# Substitutions in a minibinder against Devosia uridine kinase

A tryptophan, the only one in the site, sits on a helix of uridine kinase from Devosia sp., on the surface covered by a 63-residue minibinder. Nothing here was measured: all structures and outcomes came from computational prediction.

Target sequence: MRTRIVALSSPPGGGKSTFASALARRLGAALVEYDAYDRMTDMEPAAVRAWLEAGGPYDSVAVPELVADLESLAAGRPVKDRMKGGELQPRPLVIFETPFGRAHPATAMFIDTSIFIDTPADEALARKLRQFVAAQVADPGPGGAKRFVGWLDSYLSHYLAIVRPAIAMQRQRVLPLADLVIAPGTDLEDGVEEIVAHLVRRAAGRRTLS

Starting binder: MENFSDEQLEIFFRIVRRLEKYGAEYAVYLFFFSDEKLDLFLRLRKRYRPEFENEPFLKYIYF

Co-folded model of the target and the binder:
Amino acid sequence: MRTRIVALSSPPGGGKSTFASALARRLGAALVEYDAYDRMTDMEPAAVRAWLEAGGPYDSVAVPELVADLESLAAGRPVKDRMKGGELQPRPLVIFETPFGRAHPATAMFIDTSIFIDTPADEALARKLRQFVAAQVADPGPGGAKRFVGWLDSYLSHYLAIVRPAIAMQRQRVLPLADLVIAPGTDLEDGVEEIVAHLVRRAAGRRTLS
Amino acid sequence: MENFSDEQLEIFFRIVRRLEKYGAEYAVYLFFFSDEKLDLFLRLRKRYRPEFENEPFLKYIYF
């Protein structure tokens, strides 16, 4: 049996990390997170805007270390755990948390199953804003509430310019390529069980055809 | 006290330098597109808060 790679995607702020962690624990899977390899957050903001204006081409998003690590895990070799340190051991199942699903040519060939968590964009935004508010309440810093309100206004202005187009682009490109879509409003436990049931059916189908 | 790898520390200070240079525009890109980097940033901010009280970058690690 070869290594199976399951891609898990959602809109930004949409809960894919929570789902991916829960699924990896449930299935004893290795967890690979795109965020550990992300070089887009190293770009200047003007370069990000230019990328969006050019149509946001996913194939221009370089992921060479991610490709190398997916190859290594599929070959049964451990890789560096780039977010936590230490080693990530190969497992028969890999959960690949990715914003791109099958829509990025460099990683698409590794993906056996693509799952999209269809969190509404307004819910994802609300979750992110509550995270900022919680961080502000826990540790206000020197500027206090007035600075936070100004920061938040500026943040939301840039959200409208950058994040909204990126969310629409993702839904257009990634969602149609998914093998399973987790419906809006599905809680974590039900969503994990739905994914597990889907993966069990796919594994059973492979045995029947062989 | 929570321990962080050298790689995590490098990520944190790279984020701090970019927040200093680009402000909220970088923040919206980073924190909406990278949940893990937001979590890491907040955990490292908590770890270093007491040591950084008089550092010039202190204002850039808070909202």

## Round 1: E7D, E25W, Y62R

With E7D, E25W and Y62R, predicted affinity decreased sharply. In the starting binder, Glu7 lay against target Arg82, Glu25 formed a salt bridge with target Arg49, and Tyr62 hydrogen-bonded to target Asp139. The variant could not be placed reliably on the target, so no single substitution could be blamed.

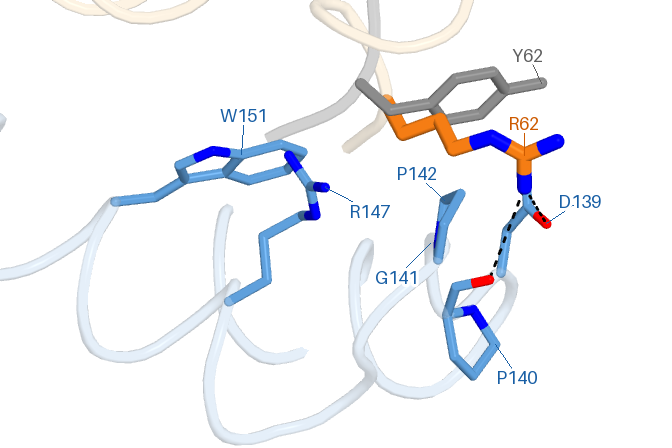
Y62R near target Asp139, Pro142 and Arg147, with the old side chain gray, the new one orange and target residues blue. Dashes in these pictures mark polar contacts in a single prediction; the text follows the consensus of the predictions, so the two can differ.

## Round 2: Y22W, K37R, Y62F

Y22W, K37R and Y62F were predicted to impair binding relative to the start. Binder Trp22 kept the tyrosine's contacts, while binder Arg37 traded bonds with target Asp38 and Thr41 for a salt bridge to target Asp35. In the binder's terminal loop, Phe62 lacked the hydroxyl that had bonded to target Asp139 and only grazed the target, which may have contributed.

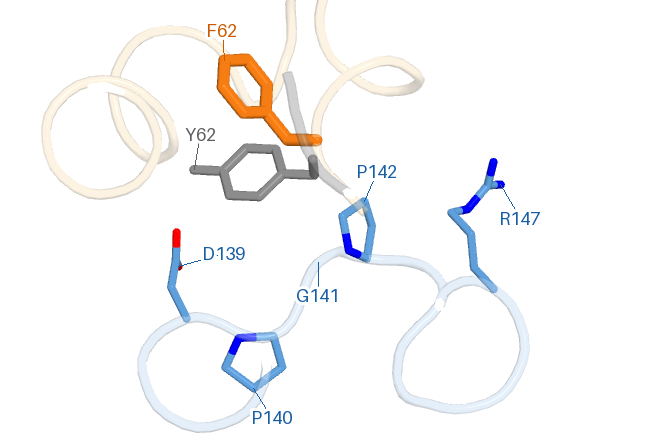
Y62F beside the target loop from Asp139 to Pro142.

## Round 3: A24R

A24R alone increased predicted affinity and was carried forward. On binder helix 2, Ala24 had hardly reached the target helix bearing Trp151, whereas arginine rested on target Gly150. Its longer reach perhaps outweighed the like charge of nearby target Arg147, although contacts also shifted elsewhere.

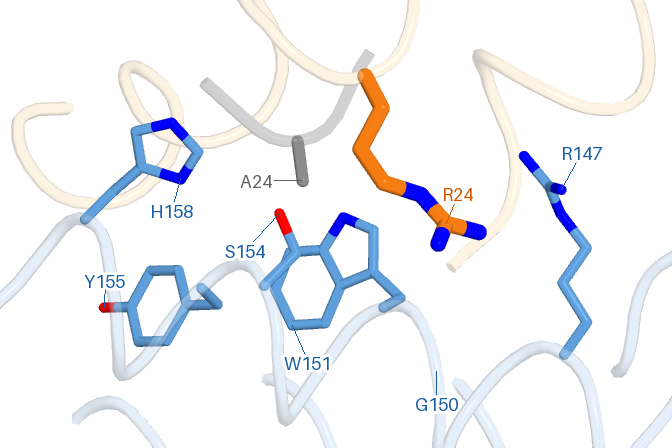
A24R with target Arg147, Gly150, Trp151 and Ser154.

## Round 4: F33Y, R49L

Adding F33Y and R49L to the A24R design caused a large decrease in predicted affinity. Binder loop residue 33 kept its backbone hydrogen bond to target Lys128. On binder helix 3, Arg49 had paired with target Asp139 and bonded to the backbone of target Pro140; leucine could do neither. That loss was a plausible cause, but was not separated from F33Y.

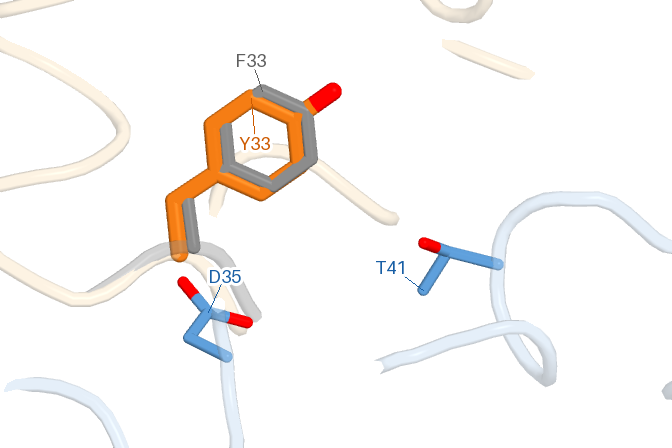
F33Y near target Asp35 and Thr41.

## Round 5: F31Y, F63Y

F31Y and F63Y left predicted affinity about the same and were not kept. Binder Tyr31 stayed in the largely hydrophobic pocket around target Pro12, Tyr159 and Val163. Binder Tyr63 gave up the phenylalanine's packing against target Phe132, Phe148 and Trp151. The contacts did not explain why this cost so little.

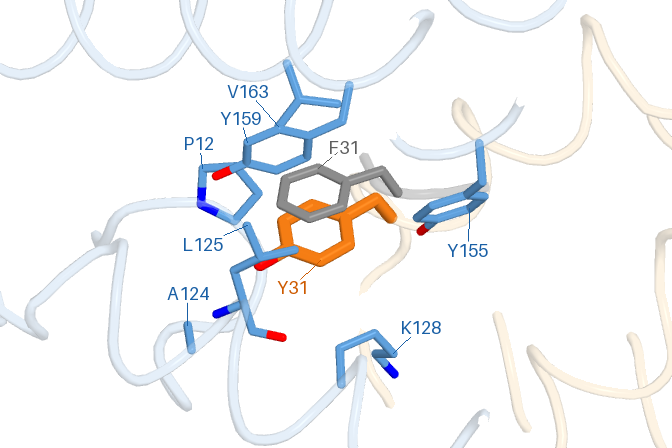
F31Y among target Pro12, Lys128, Tyr159 and Val163.

## Round 6: R24W

R24W was predicted to impair binding severely. The binder's new tryptophan leaned on target Trp151 instead of Gly150, and binder Phe31 lost contact with target Pro12. Size alone therefore seemed insufficient here: a rigid ring may have displaced helix 2 where flexible arginine could adapt.

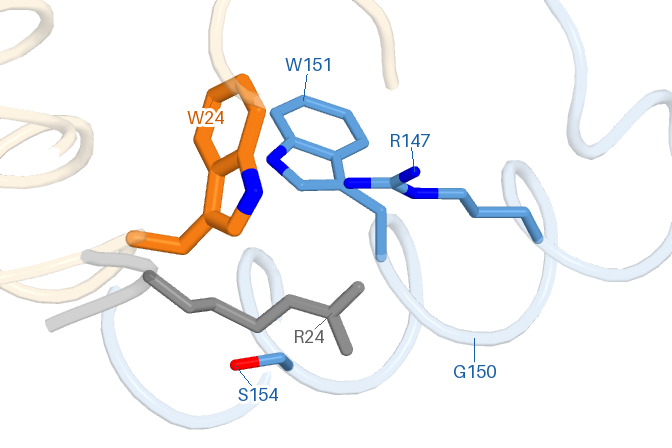
R24W beside target Arg147, Gly150 and Trp151.

## Round 7: E25Q, E36D, K46R

Predicted affinity was essentially unchanged by E25Q, E36D and K46R, leaving the A24R variant as the best design so far. Binder Gln25 lost the salt bridge to target Arg49 but still touched target Pro45. Binder Asp36 sat among like charges, target Glu33, Asp35 and Glu97, and binder Arg46 found no lasting partner.

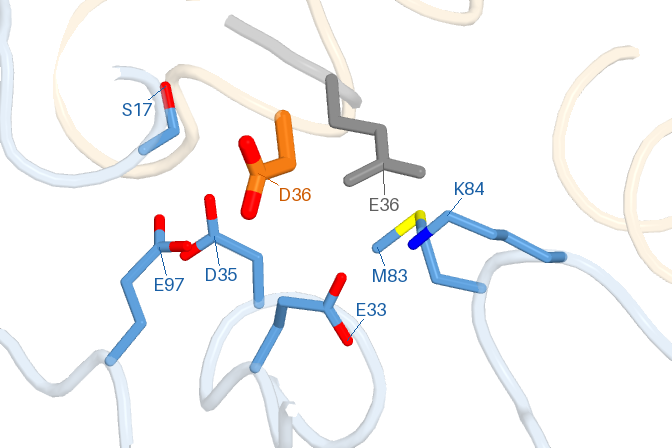
E36D near target Glu33, Asp35, Met83 and Glu97.

## Round 8: A27S, L42F

Together, A27S and L42F were predicted to improve binding, and both were retained. On binder helix 2, Ser27 replaced alanine's packing against target Trp151 with a hydrogen bond to it. On binder helix 3, Phe42 kept leucine's contact with target Ala135 and also reached target Phe132. Either the polar bond or the aromatic packing could have supplied the gain.

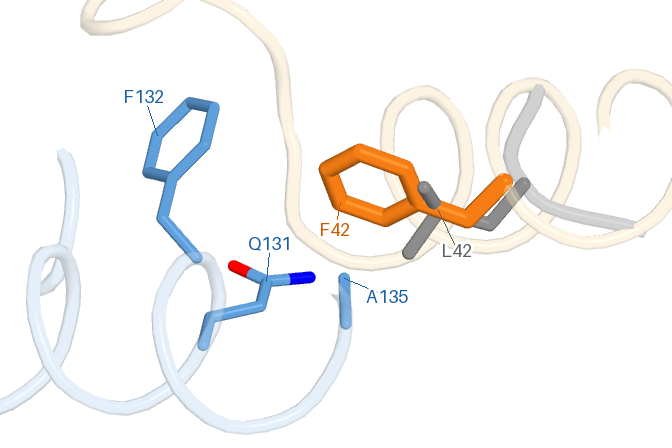
L42F with target Gln131, Phe132 and Ala135.

## Round 9: F57H

F57H made no appreciable difference to the predicted affinity of the round 8 design and was dropped. Neither side chain at this binder loop position held a stable contact with the target, which fitted the outcome, though neighboring contacts rearranged.

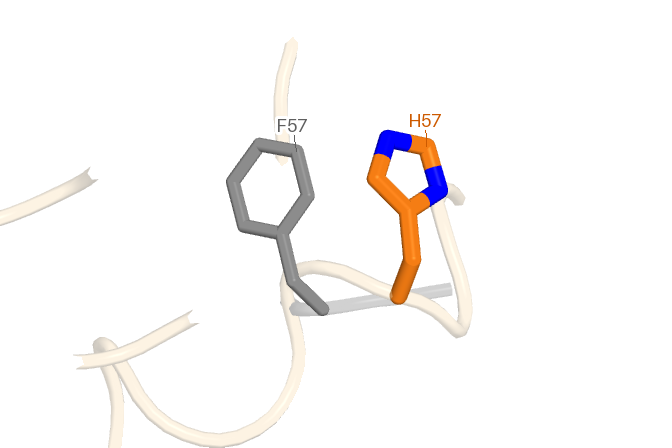
F57H, with no target residue close enough to draw.

## Round 10: F31M, K37Y

Predicted affinity decreased with F31M and K37Y. Binder Met31 remained in the pocket but no longer reached target Leu125, Tyr159 or Ile167. Binder Tyr37 still lay against the target, without lysine's salt bridges to target Asp35 and Asp38. Poorer pocket filling and the missing charge were both reasonable explanations.

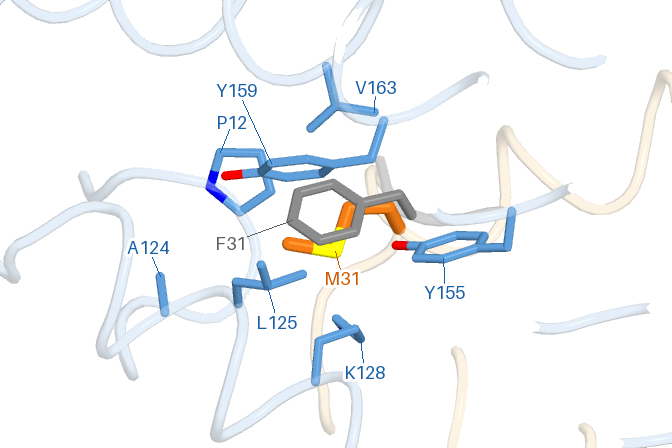
F31M among target Pro12, Leu125, Tyr155 and Tyr159.

## Round 11: F33Y, F42Y

The pair F33Y and F42Y was predicted to impair binding greatly. Binder Tyr33 gained a hydrogen bond to target Thr41 but lost the backbone bond to target Lys128. Binder Tyr42 came away from target Phe132 and Ala135, perhaps because a hydroxyl suited that nonpolar patch poorly. F33Y had now appeared in two large decreases, though never alone.

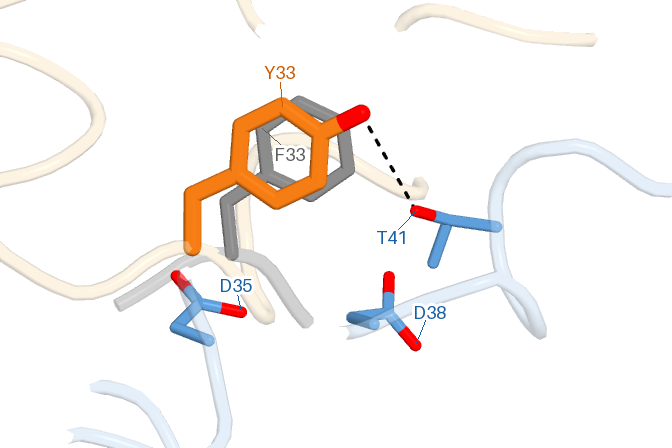
F33Y with target Asp35, Asp38 and Thr41.

## Round 12: Q8N, S34H, R45E

Q8N, S34H and R45E decreased predicted affinity steeply. The binder shifted on the target, and its shorter Asn8 bonded to the backbone of target Met83 but no longer to Lys84. Binder His34, bulkier than serine, added hydrogen bonds to target Asp38 and Thr41. Charge reversal at binder position 45 removed a salt bridge to target Asp139. With the whole pose altered, the cause remained uncertain.

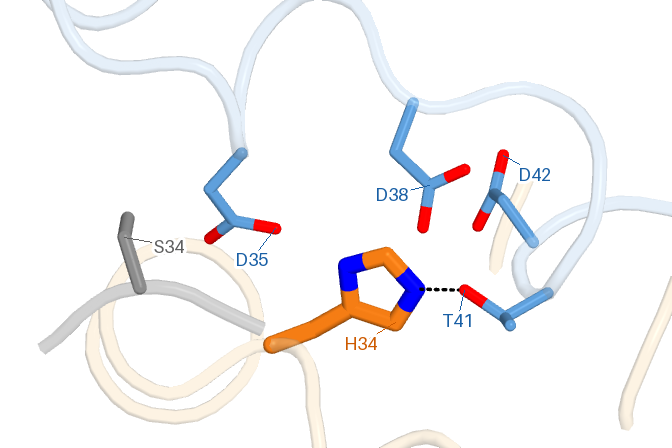
S34H near target Asp35, Asp38 and Thr41, with the old binder laid onto the new pose.

## Round 13: Y62N

On its own, Y62N was predicted to impair binding. Binder Tyr62 had stretched along the target loop from Asp139 to Pro142, hydrogen-bonding to the aspartate. Asparagine touched only Pro142 of that stretch and added a backbone bond to target Arg147. The ring's broad coverage probably mattered, since the bond to target Asp139 had vanished in round 9 without evident cost.

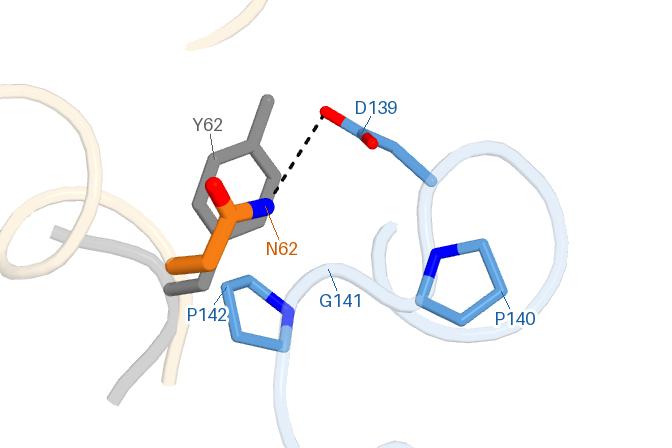
Y62N beside target Asp139, Pro140, Gly141 and Pro142.

## Round 14: E20R, L58F, K59E

With E20R, L58F and K59E, predicted affinity increased, and all three entered the best design so far. Binder Glu59 kept its backbone bond to target Arg147 and added a salt bridge, where lysine had offered a like charge. Binder Phe58 rested on target Pro142, as leucine had, and binder Arg20 made no persistent contact. The charge pairing seemed the likeliest reason, but was not tested alone.

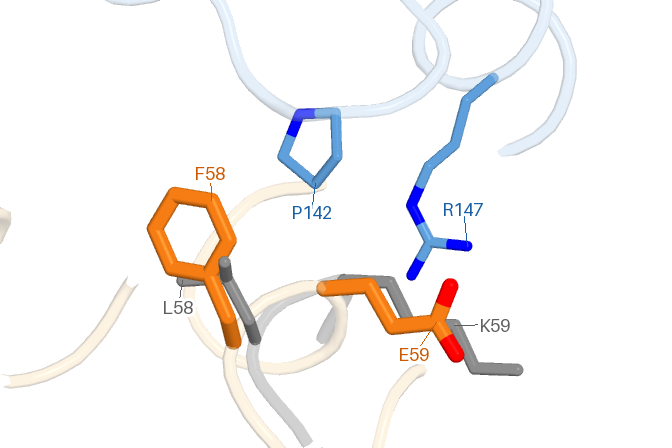
K59E and L58F with target Pro142 and Arg147.

## Round 15: Y26F, F63H

Y26F and F63H brought a large decrease in predicted affinity. Binder Phe26 still touched target Thr41 but could not hydrogen-bond to its backbone, and binder His63 lost the packing against target Phe132 and Trp151. Similar packing had been lost harmlessly in round 5, which pointed tentatively to the missing hydroxyl, although histidine may have carried its own penalty.

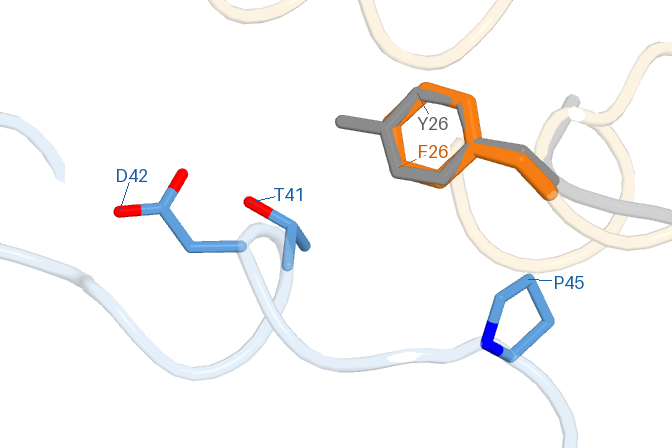
Y26F near target Thr41, Asp42 and Pro45.

## The resulting design: E20R, R24, S27, F42, L58F and K59E

The round 14 design was the best overall, with predicted affinity far above that of the start. It carried E20R, A24R, A27S, L42F, L58F and K59E.

Final binder: MENFSDEQLEIFFRIVRRLRKYGREYSVYLFFFSDEKLDLFFRLRKRYRPEFENEPFFEYIYF

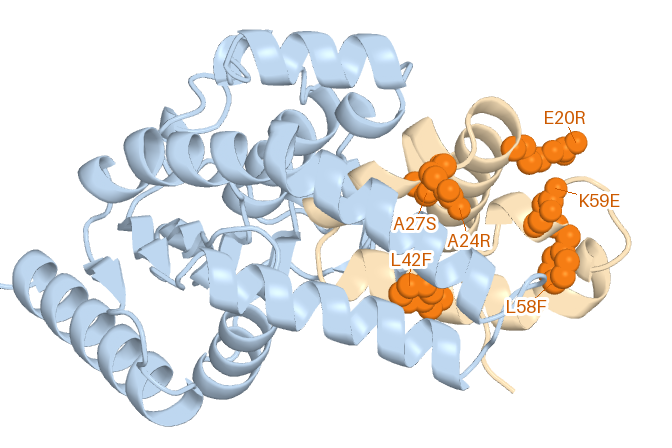
The final complex, with the target pale blue, the binder pale orange and side chains that differ from the start as orange spheres.

## What the predictions favored

The predictions favored aromatic side chains on the target's nonpolar surfaces: binder Phe31 in the pocket around target Tyr159, where tyrosine also seemed tolerated, binder Phe42 against target Phe132, and binder Tyr62 along the loop containing target Pro142. Near target Trp151, they favored long, flexible arginine at binder position 24 and small, polar serine at 27. The preferred design also matched charges, with binder Lys37 facing target Asp35 and Asp38, binder Arg45 and Arg49 facing target Asp139, and binder Glu59 facing target Arg147.

Single substitutions argued most directly against tryptophan at binder position 24 and asparagine at 62. Combined substitutions suggested, less certainly, that a binder should avoid methionine at 31, tyrosine at 33 or 42, loss of the hydroxyl at 26, and loss of positive charge at 37, 45 or 49.